# A minibinder against a (2Fe-2S) ferredoxin domain: review of the interface

The binder covers a surface made of a loop, one face of the helix that follows it, and a neighbouring strand. These belong to a (2Fe-2S) ferredoxin domain-containing protein from Bacteroidota. The binder has 70 residues and meets the target with two helices and the loop between them.

Target sequence: MNIKVCVGSSCHLKGSYDVIEVFKEILKKYDVEDLVDLQASFCLGFCSQGVTVKADDLDEPTVKQIGKDELFIHNVNKDNAEELFAKEIYPLLNLK

Starting binder: SEIIERAAGRMKILLDMVGKQSKEELIDMFDAILDEDLEEAKEQGMEEEAKAAFAGMKKEFEAKLDEAYS

The predicted pose of the binder on its target:
């Protein structure tokens, strides 16, 4: 699984660096650094909606389960990143 | 200036992605960032200062990537 954080000029002004640093800590805390590659992205198409994060490179069982091959999370900041990760991303990692 | 400092900040972010994204992807992404920031610099009357700083940053960035991916 990849987690991509937007680093375009608009997202940078809205705190994408802080979001990336918090995600590094979150991945360690949840012990999923082996399952997730934290990446940068330019222009995810949603820069006006705050810092946008995309989860992609999902396995086929996950894609079938949720009906899509990527997940967008908008308006991410250092204060809500862990809540959004735990709610939207962590369940997809399928720790069977 | 803020434009130059923000571009340097994104360079540091992209250097952290070594081993997680390809060299070619990181180079292309930084080129797009610098093009966007140069347009902002032109609007603020800082084109020549920004061009000089960005040329230096691009050279440094590519050299660090070449070393890391060699």
């Amino acid at each position: 699984m990849n987690i991509k954080v937007c680093v375009g000029s608009s997202c940078h002004l809205k705190g994408s660096y802080d979001v990336i640093e918090v995600f590094k800590e979150i991945l360690k805390k949840y012990d999923v650094e082996d399952l997730v590659d934290l990446q940068a992205s330019f222009c995810l198409g949603f820069c006006s909606q705050g810092v946008t994060v995309k989860a992609d490179d999902l396995d086929e069982p996950t894609v079938k389960q949720i009906g899509k091959d990527e997940l967008f999370i908008h308006n991410v900041n250092k204060d809500n990143a862990e809540e959004l990760f735990a709610k939207e991303i962590y369940p997809l990692l399928n720790l069977k | 200036s803020e434009i130059i400092e923000r571009a340097a900040g994104r360079m540091k972010i992209l250097l952290d992605m070594v081993g997680k994204q390809s060299k070619e992807e990181l180079i292309d992404m930084f080129d797009a960032i610098l093009d966007e920031d140069l347009e902002e610099a032109k609007e603020q009357g800082m084109e020549e200062e920004a061009k000089a700083a960005f040329a230096g940053m691009k050279k440094e960035f590519e050299a660090k990537l070449d070393e890391a991916y060699s």

Every structure and every effect on binding described here is a computational prediction, not a measurement. Each step edits the incumbent, the best design so far, and is judged against it.

## Helix 1 along the target's loop and helix

Step 1 makes R6N+L14I, both in helix 1. After these edits, the binder is predicted to bind about as before. Binder Arg6 lies against target His12 and Leu13, whereas the shorter asparagine reaches only Leu13. Binder Leu14 only grazes target Ala40, and isoleucine meets target Val7 instead. Elsewhere, binder Arg10 gains packing with target Ser9, and binder Met29 leaves target Phe42. The gains and losses may cancel, and the starting design remains the incumbent.

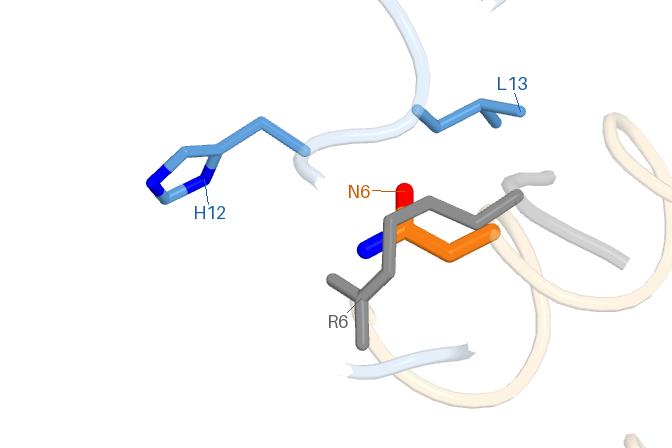
R6N beside target His12 and Leu13, with the old side chain in gray, the new one in orange and target residues in blue. Dashes in these pictures mark polar contacts in a single prediction; some don't hold up in repeat predictions, and the text doesn't count them.

Step 2 makes D16A+M17R, farther along helix 1. Bearing these substitutions, the binder is predicted to bind far less strongly. In the incumbent, binder Asp16 forms a salt bridge with target Lys24 while sitting near the like charge of Glu21, and binder Met17 rests on target Ile20, Gln39 and Ala40. The variant has no reliable bound pose. Losing the salt bridge and putting a charge on a largely nonpolar patch are both plausible causes. Neither edit is kept.

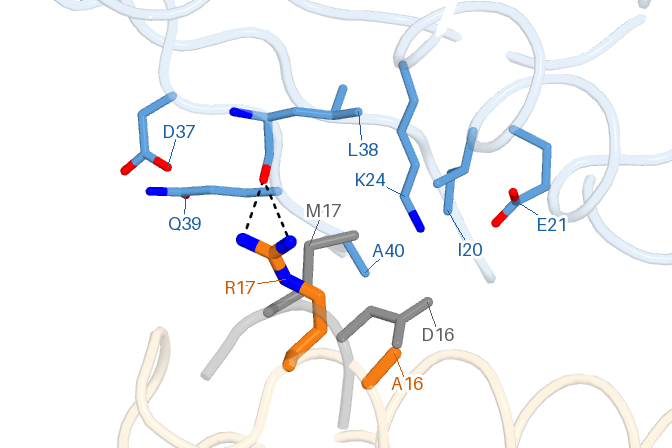
D16A+M17R with target Ile20, Glu21, Lys24, Gln39 and Ala40.

## The target's strand and the contacts around it

Step 3 makes Q21R in the binder's loop. In this variant, predicted recognition of the target is far poorer than in the incumbent. Binder Gln21 lies against target Gln39 and hydrogen-bonds to the backbone of target Ala40. Arginine can also donate hydrogen bonds, but it is longer and charged, and probably cannot reproduce the amide's geometry. No dependable pose emerges, and the edit is dropped.

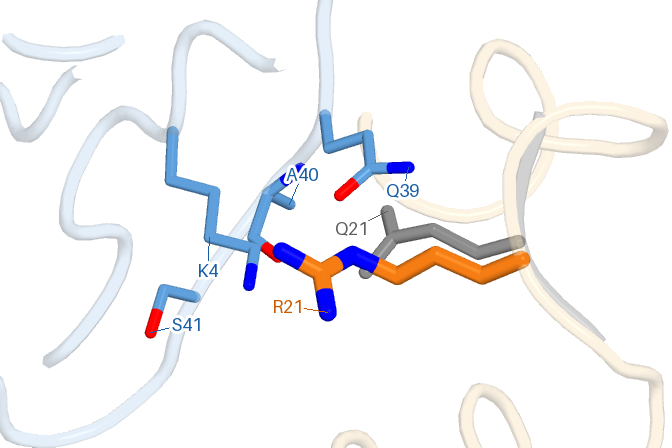
Q21R, laid onto the incumbent's pose, with target Lys4, Gln39, Ala40 and Ser41.

Step 4 makes R6H in helix 1. The thing to know about this edit is that it leaves the predicted interaction essentially alone. Histidine lies against target His12 and Leu13 just as arginine does, which suggests that a full positive charge is dispensable here. The incumbent stands.

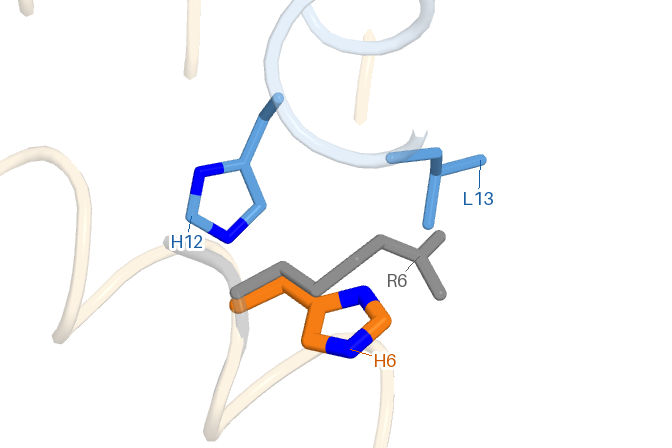
R6H beside target His12 and Leu13.

Step 5 returns to the loop with Q21M. Given this edit, the variant is expected to fall far short of the incumbent in binding. Methionine is about as long as glutamine but cannot donate a hydrogen bond to the backbone of target Ala40. The variant cannot be placed with confidence, so similar size without the amide appears insufficient. Binder Gln21 stays.

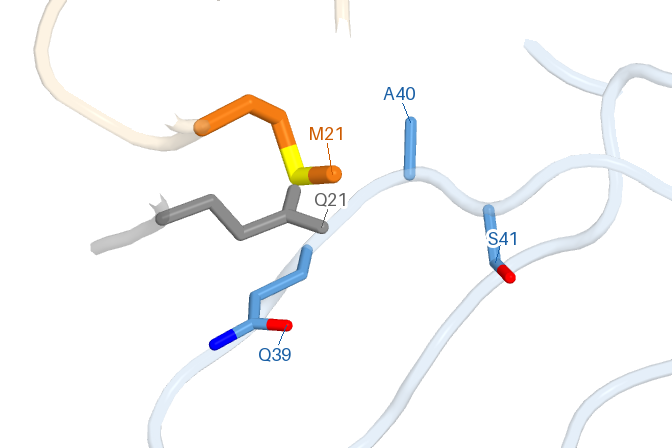
Q21M with target Gln39, Ala40 and Ser41.

Step 6 makes M29F in helix 2. In this model, the edit appears to leave the binder much worse at binding. Binder Met29 stretches across target Ala40, Ser41 and Phe42. A flexible side chain can follow the contour of a strand, while a rigid ring may not fit, although the variant offers no trustworthy pose to confirm this. The methionine is retained.

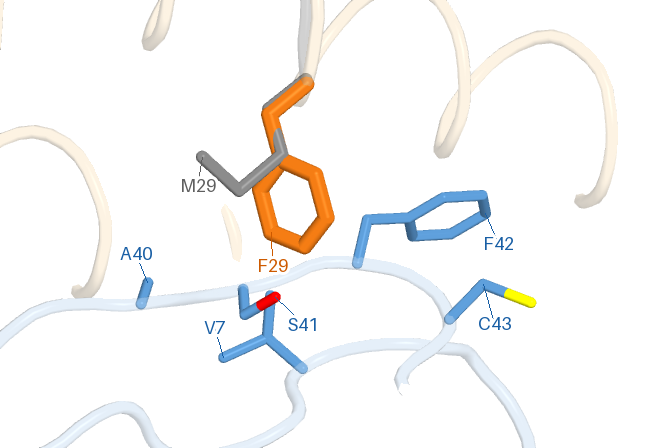
M29F, overlaid on the incumbent's pose, with target Val7, Ala40, Ser41, Phe42 and Cys43.

Step 7 edits both helices with M17Q+I33F. After this pair, the binder is expected to bind far more loosely. Glutamine brings a polar amide to where binder Met17 meets target Ile20, Gln39 and Ala40, and phenylalanine adds bulk where binder Ile33 meets target Phe42. No convincing complex forms, and either edit could be responsible. Both are discarded.

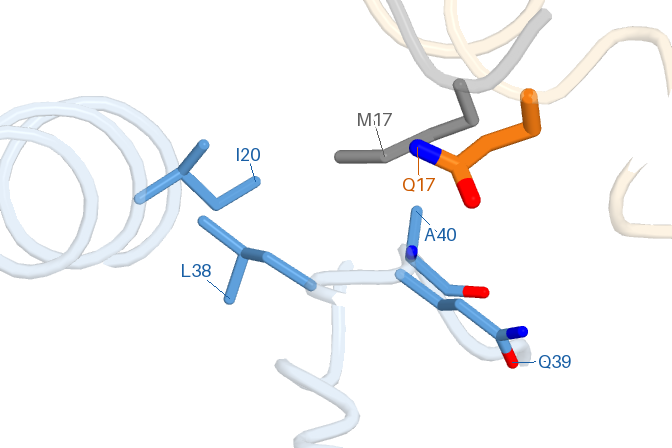
M17Q with target Ile20, Leu38, Gln39 and Ala40.

## Helix 1 near target Val7

Step 8 makes R6I+L14F. Bearing these substitutions, the binder is predicted to bind with roughly unchanged strength. Binder Ile6 touches target Lys14 in place of His12 and Leu13, and binder Phe14 reaches target Val7, Tyr17 and Ala40, well beyond the reach of leucine. Binder Arg10 trades its hydrogen bond to the backbone of target Val7 for one to Tyr17. In helix 2, Ile33 gains target Val7 while Glu36 loses target Phe42. The interface seems rearranged without net benefit, and the incumbent stands.

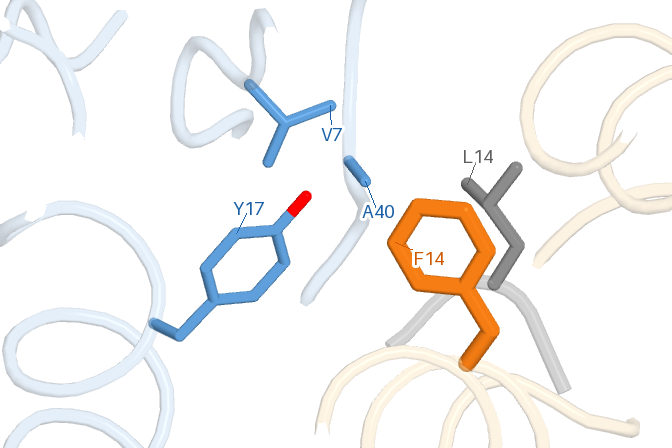
L14F with target Val7, Tyr17 and Ala40.

## The binder's loop and flanking helices

Step 9 makes Q21L+D37T, in the loop and helix 2. In this variant, computed recognition of the target is far poorer than in the incumbent. Leucine cannot make the hydrogen bond from binder Gln21 to target Ala40, and threonine may not preserve the one between binder Asp37 and target Ser9. The pose is unresolved. Earlier edits at position 21 suggest that Q21L could suffice to explain this, leaving the effect of D37T unknown. Neither is kept.

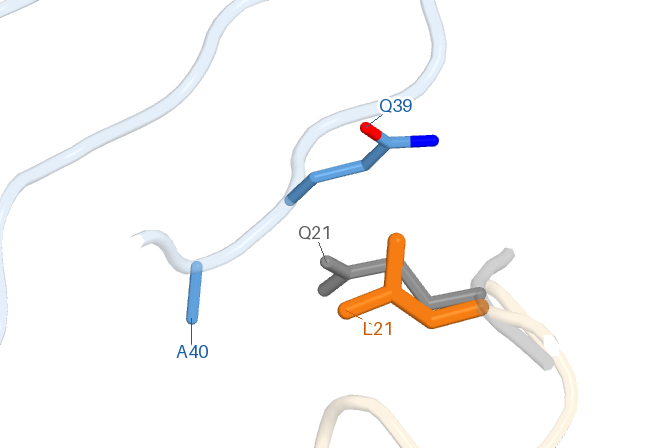
Q21L, laid onto the incumbent's pose, with target Gln39 and Ala40.

Step 10 makes M17E+K20N, in helix 1 and the loop. This pair greatly weakens the predicted interaction. Glutamate places a charge where binder Met17 covers target Ile20 and Ala40, and shedding its water there would probably be costly. Binder Lys20 has a backbone hydrogen bond to target Gln39, which asparagine could in principle keep, but there is no credible pose to check. Both edits are dropped.

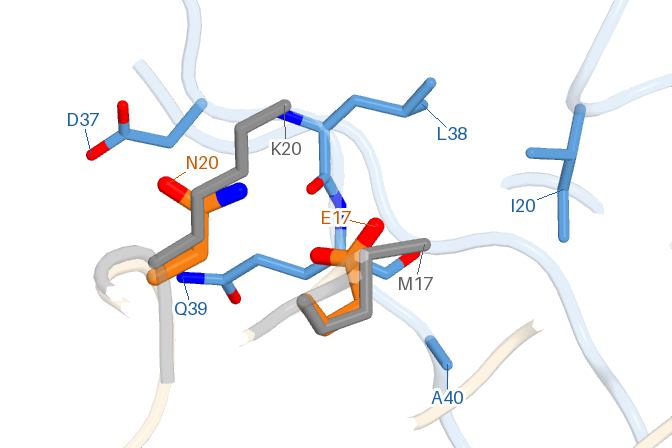
M17E+K20N, overlaid on the incumbent's pose, with target Ile20, Asp37, Leu38, Gln39 and Ala40.

Step 11 makes R6H+K20Y. Given these edits, the variant is expected to surpass the incumbent in binding. Binder Tyr20 gives up the backbone hydrogen bond to target Gln39 and lies against target Lys24 and Leu38, whose aliphatic carbons suit an aromatic ring. Binder His6 adds target Ser9 to His12 and Leu13. Binder Asp16 gains packing with target Tyr17 and a backbone hydrogen bond to Lys24, while binder Glu36 loses its hold on target Phe42 and the Ser9 backbone. Since R6H alone is neutral, the tyrosine is the likelier source of the gain. This variant becomes the incumbent.

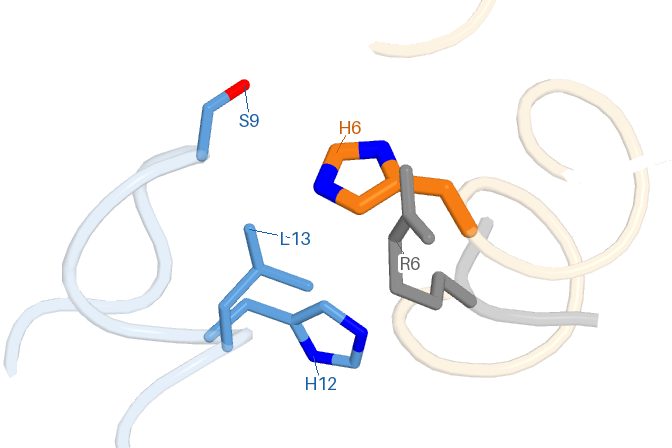
R6H with target Ser9, His12 and Leu13.

## The target's helix face and adjoining loop

Step 12 makes K12E in helix 1. In this model, the edit appears to leave the binder worse at binding. Binder Lys12 leans on target Tyr17, whereas glutamate finds no lasting contact. Binder His6 also shifts from target Ser9, His12 and Leu13 to Ser10, although binder Ile13 picks up Leu13. Lysine's long chain and positive charge probably suit the aromatic ring better than a carboxylate does, and it stays.

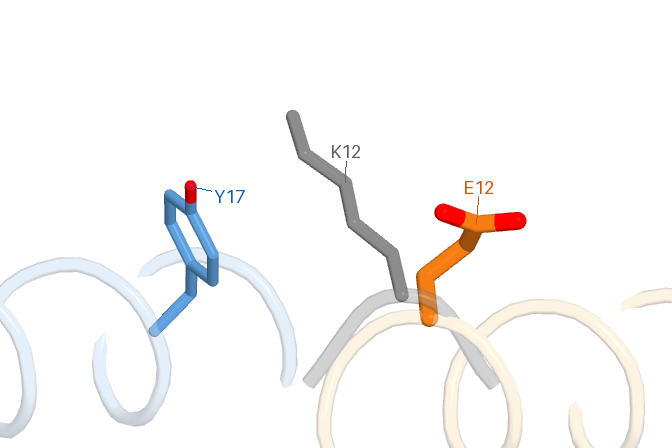
K12E beside target Tyr17.

Step 13 makes R10M, also in helix 1. After this edit, the binder is predicted to bind more tightly. In the incumbent, binder Arg10 only rests against target His12, without the hydrogen bonds it has in the starting design. Methionine settles onto target Val7, Gly8 and Leu13, and binder Ile13 also gains Leu13. Covering this nonpolar patch apparently outweighs the contacts lost from binder His6 to target His12 and from binder Met29 to target Ser41. R10M joins R6H+K20Y in the incumbent.

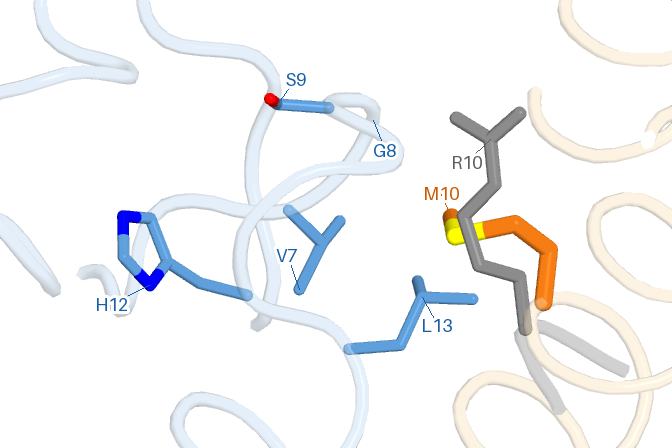
R10M with target Val7, Gly8, Ser9, His12 and Leu13.

Step 14 makes Y20K, restoring the original loop residue. Bearing this substitution, the binder is predicted to bind far less strongly. The ring that covers target Lys24 and Leu38 is gone, and the binder has no well-defined placement. This single edit supports the reading that binder Tyr20 is an anchor, and the tyrosine is retained.

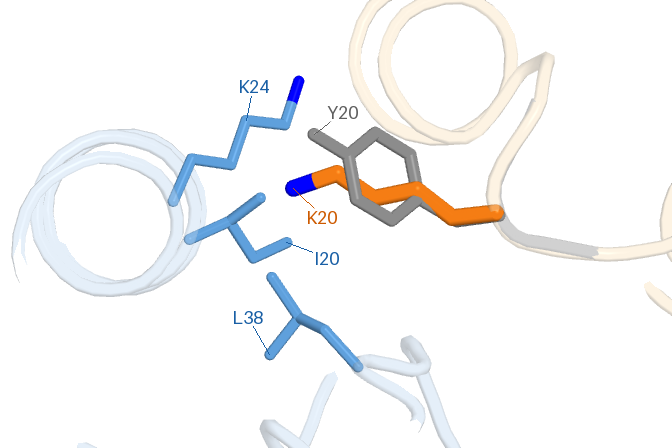
Y20K, laid onto the incumbent's pose, with target Ile20, Lys24 and Leu38.

Step 15 makes M10F in helix 1. In this variant, predicted recognition of the target about equals the incumbent's. Phenylalanine keeps methionine's contacts with target Val7, Gly8 and Leu13 and adds Ser9. That serine also gains packing from binder Ile33 and a hydrogen bond from binder Glu36, with no evident benefit. The patch seems to accept either nonpolar side chain, and binder Met10 stays.

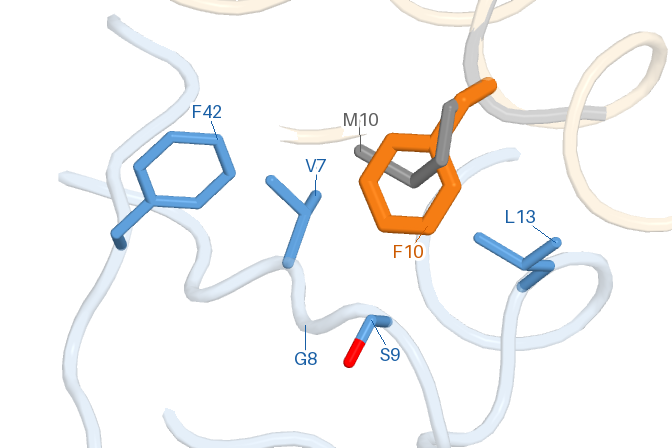
M10F with target Val7, Gly8, Ser9, Leu13 and Phe42.

Step 16 makes K12G+I13V in the middle of helix 1. The thing to know about this pair is that it weakens the modelled interaction. Glycine loses the contact of binder Lys12 with target Tyr17. Binder Ile13 sits against target Leu13 and Tyr17, but the shorter valine merely brushes these, along with Val7 and Ile20. Thinner packing is a likely cause, and glycine may also destabilise the helix. Neither edit is carried forward.

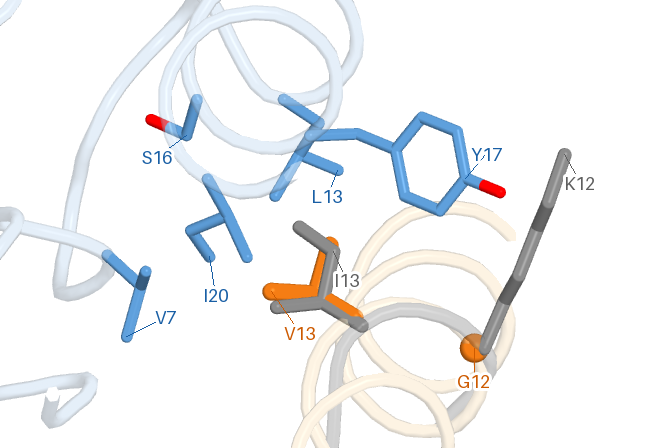
K12G+I13V with target Val7, Leu13, Ser16, Tyr17 and Ile20.

## The start of helix 1 and the binder's loop

Step 17 makes H6F+Q21K. Given these edits, the variant is expected to bind far less well than the incumbent. Binder His6 touches target Ser10 and Leu13 in the incumbent, and binder Gln21 still hydrogen-bonds to the backbone of target Ala40. The variant yields no reliable pose. Position 6 has tolerated other residues, so suspicion falls on Q21K, though neither edit is isolated. Both are dropped.

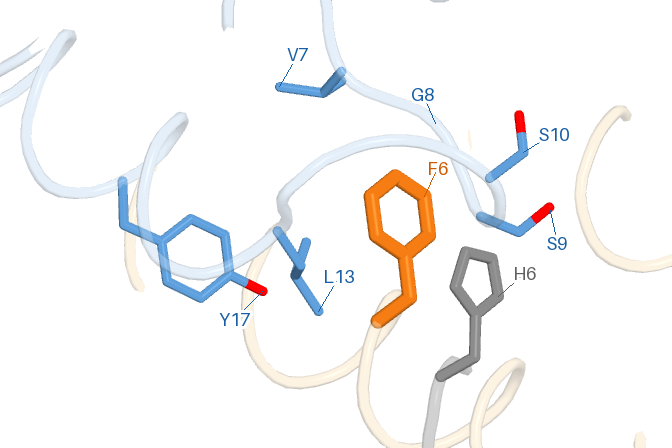
H6F with target Val7, Gly8, Ser9, Ser10, Leu13 and Tyr17.

Step 18 makes H6R+Y20K. In this model, the two reversions appear to leave the binder much worse at binding. Binder Arg6 keeps target Leu13 but not Ser10. Binder Lys20 forms a salt bridge with target Asp37 and a backbone hydrogen bond to Gln39, replacing tyrosine's packing on Lys24 and Leu38. Binder Lys12 and Asp16 both leave target Tyr17, and Asp16 loses its backbone hydrogen bond to target Lys24. As in step 14, lysine seems a poor substitute for the ring, even with helix 2 regaining contacts on target Ser41 and Phe42. The incumbent stands.

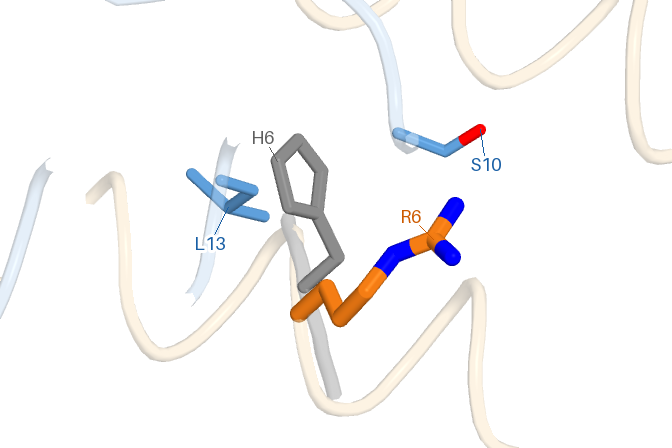
H6R with target Ser10 and Leu13, the incumbent laid onto the variant's pose.

## Helix 2 near target Phe42

Step 19 makes I27E+I33S. After these edits, the binder is expected to bind more tightly. Binder position 27 has no persistent target contact as either isoleucine or glutamate. Binder Ile33 rests on target Phe42, which serine only skims, and binder Met29 regains target Ser41. These contacts do not readily explain the gain, and neither edit can be credited alone. Both are carried forward.

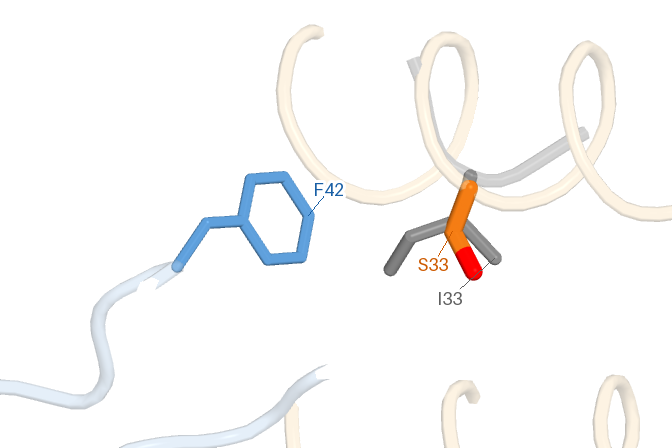
I33S beside target Phe42.

## The whole interface

The best design carries R6H+R10M+K20Y+I27E+I33S. It is predicted to bind far better than the starting design, and its interface is modelled with confidence.

Final binder: SEIIEHAAGMMKILLDMVGYQSKEELEDMFDASLDEDLEEAKEQGMEEEAKAAFAGMKKEFEAKLDEAYS

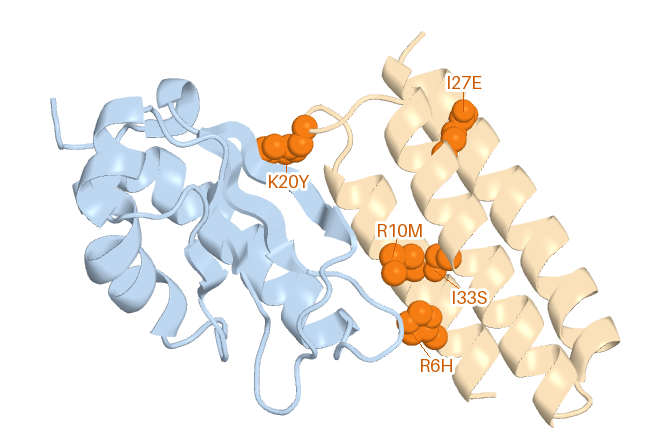
The whole final complex, with the target in pale blue, the binder in pale orange and side chains that differ from the start as orange spheres.

The predictions favor nonpolar cover for the target's loop and helix. Binder position 10 takes methionine or phenylalanine over target Val7 and Leu13, with binder Ile13 alongside and binder Lys12 against target Tyr17. An aromatic ring, here binder Tyr20, bridges target Lys24 and Leu38, next to the salt bridge from binder Asp16 to that lysine.

Along the target's strand, they favor flexible methionines at binder positions 17 and 29, and a glutamine at 21 to hydrogen-bond to the backbone of target Ala40. Binder position 6 is permissive, and position 33 need not be hydrophobic, at least alongside I27E.

The predictions argue against replacing binder Gln21, returning position 20 to lysine, or placing phenylalanine at 29 or glutamate at 12. Polar or charged residues at 17 and smaller ones at 12 and 13 also look unfavorable, though that evidence comes only from paired edits.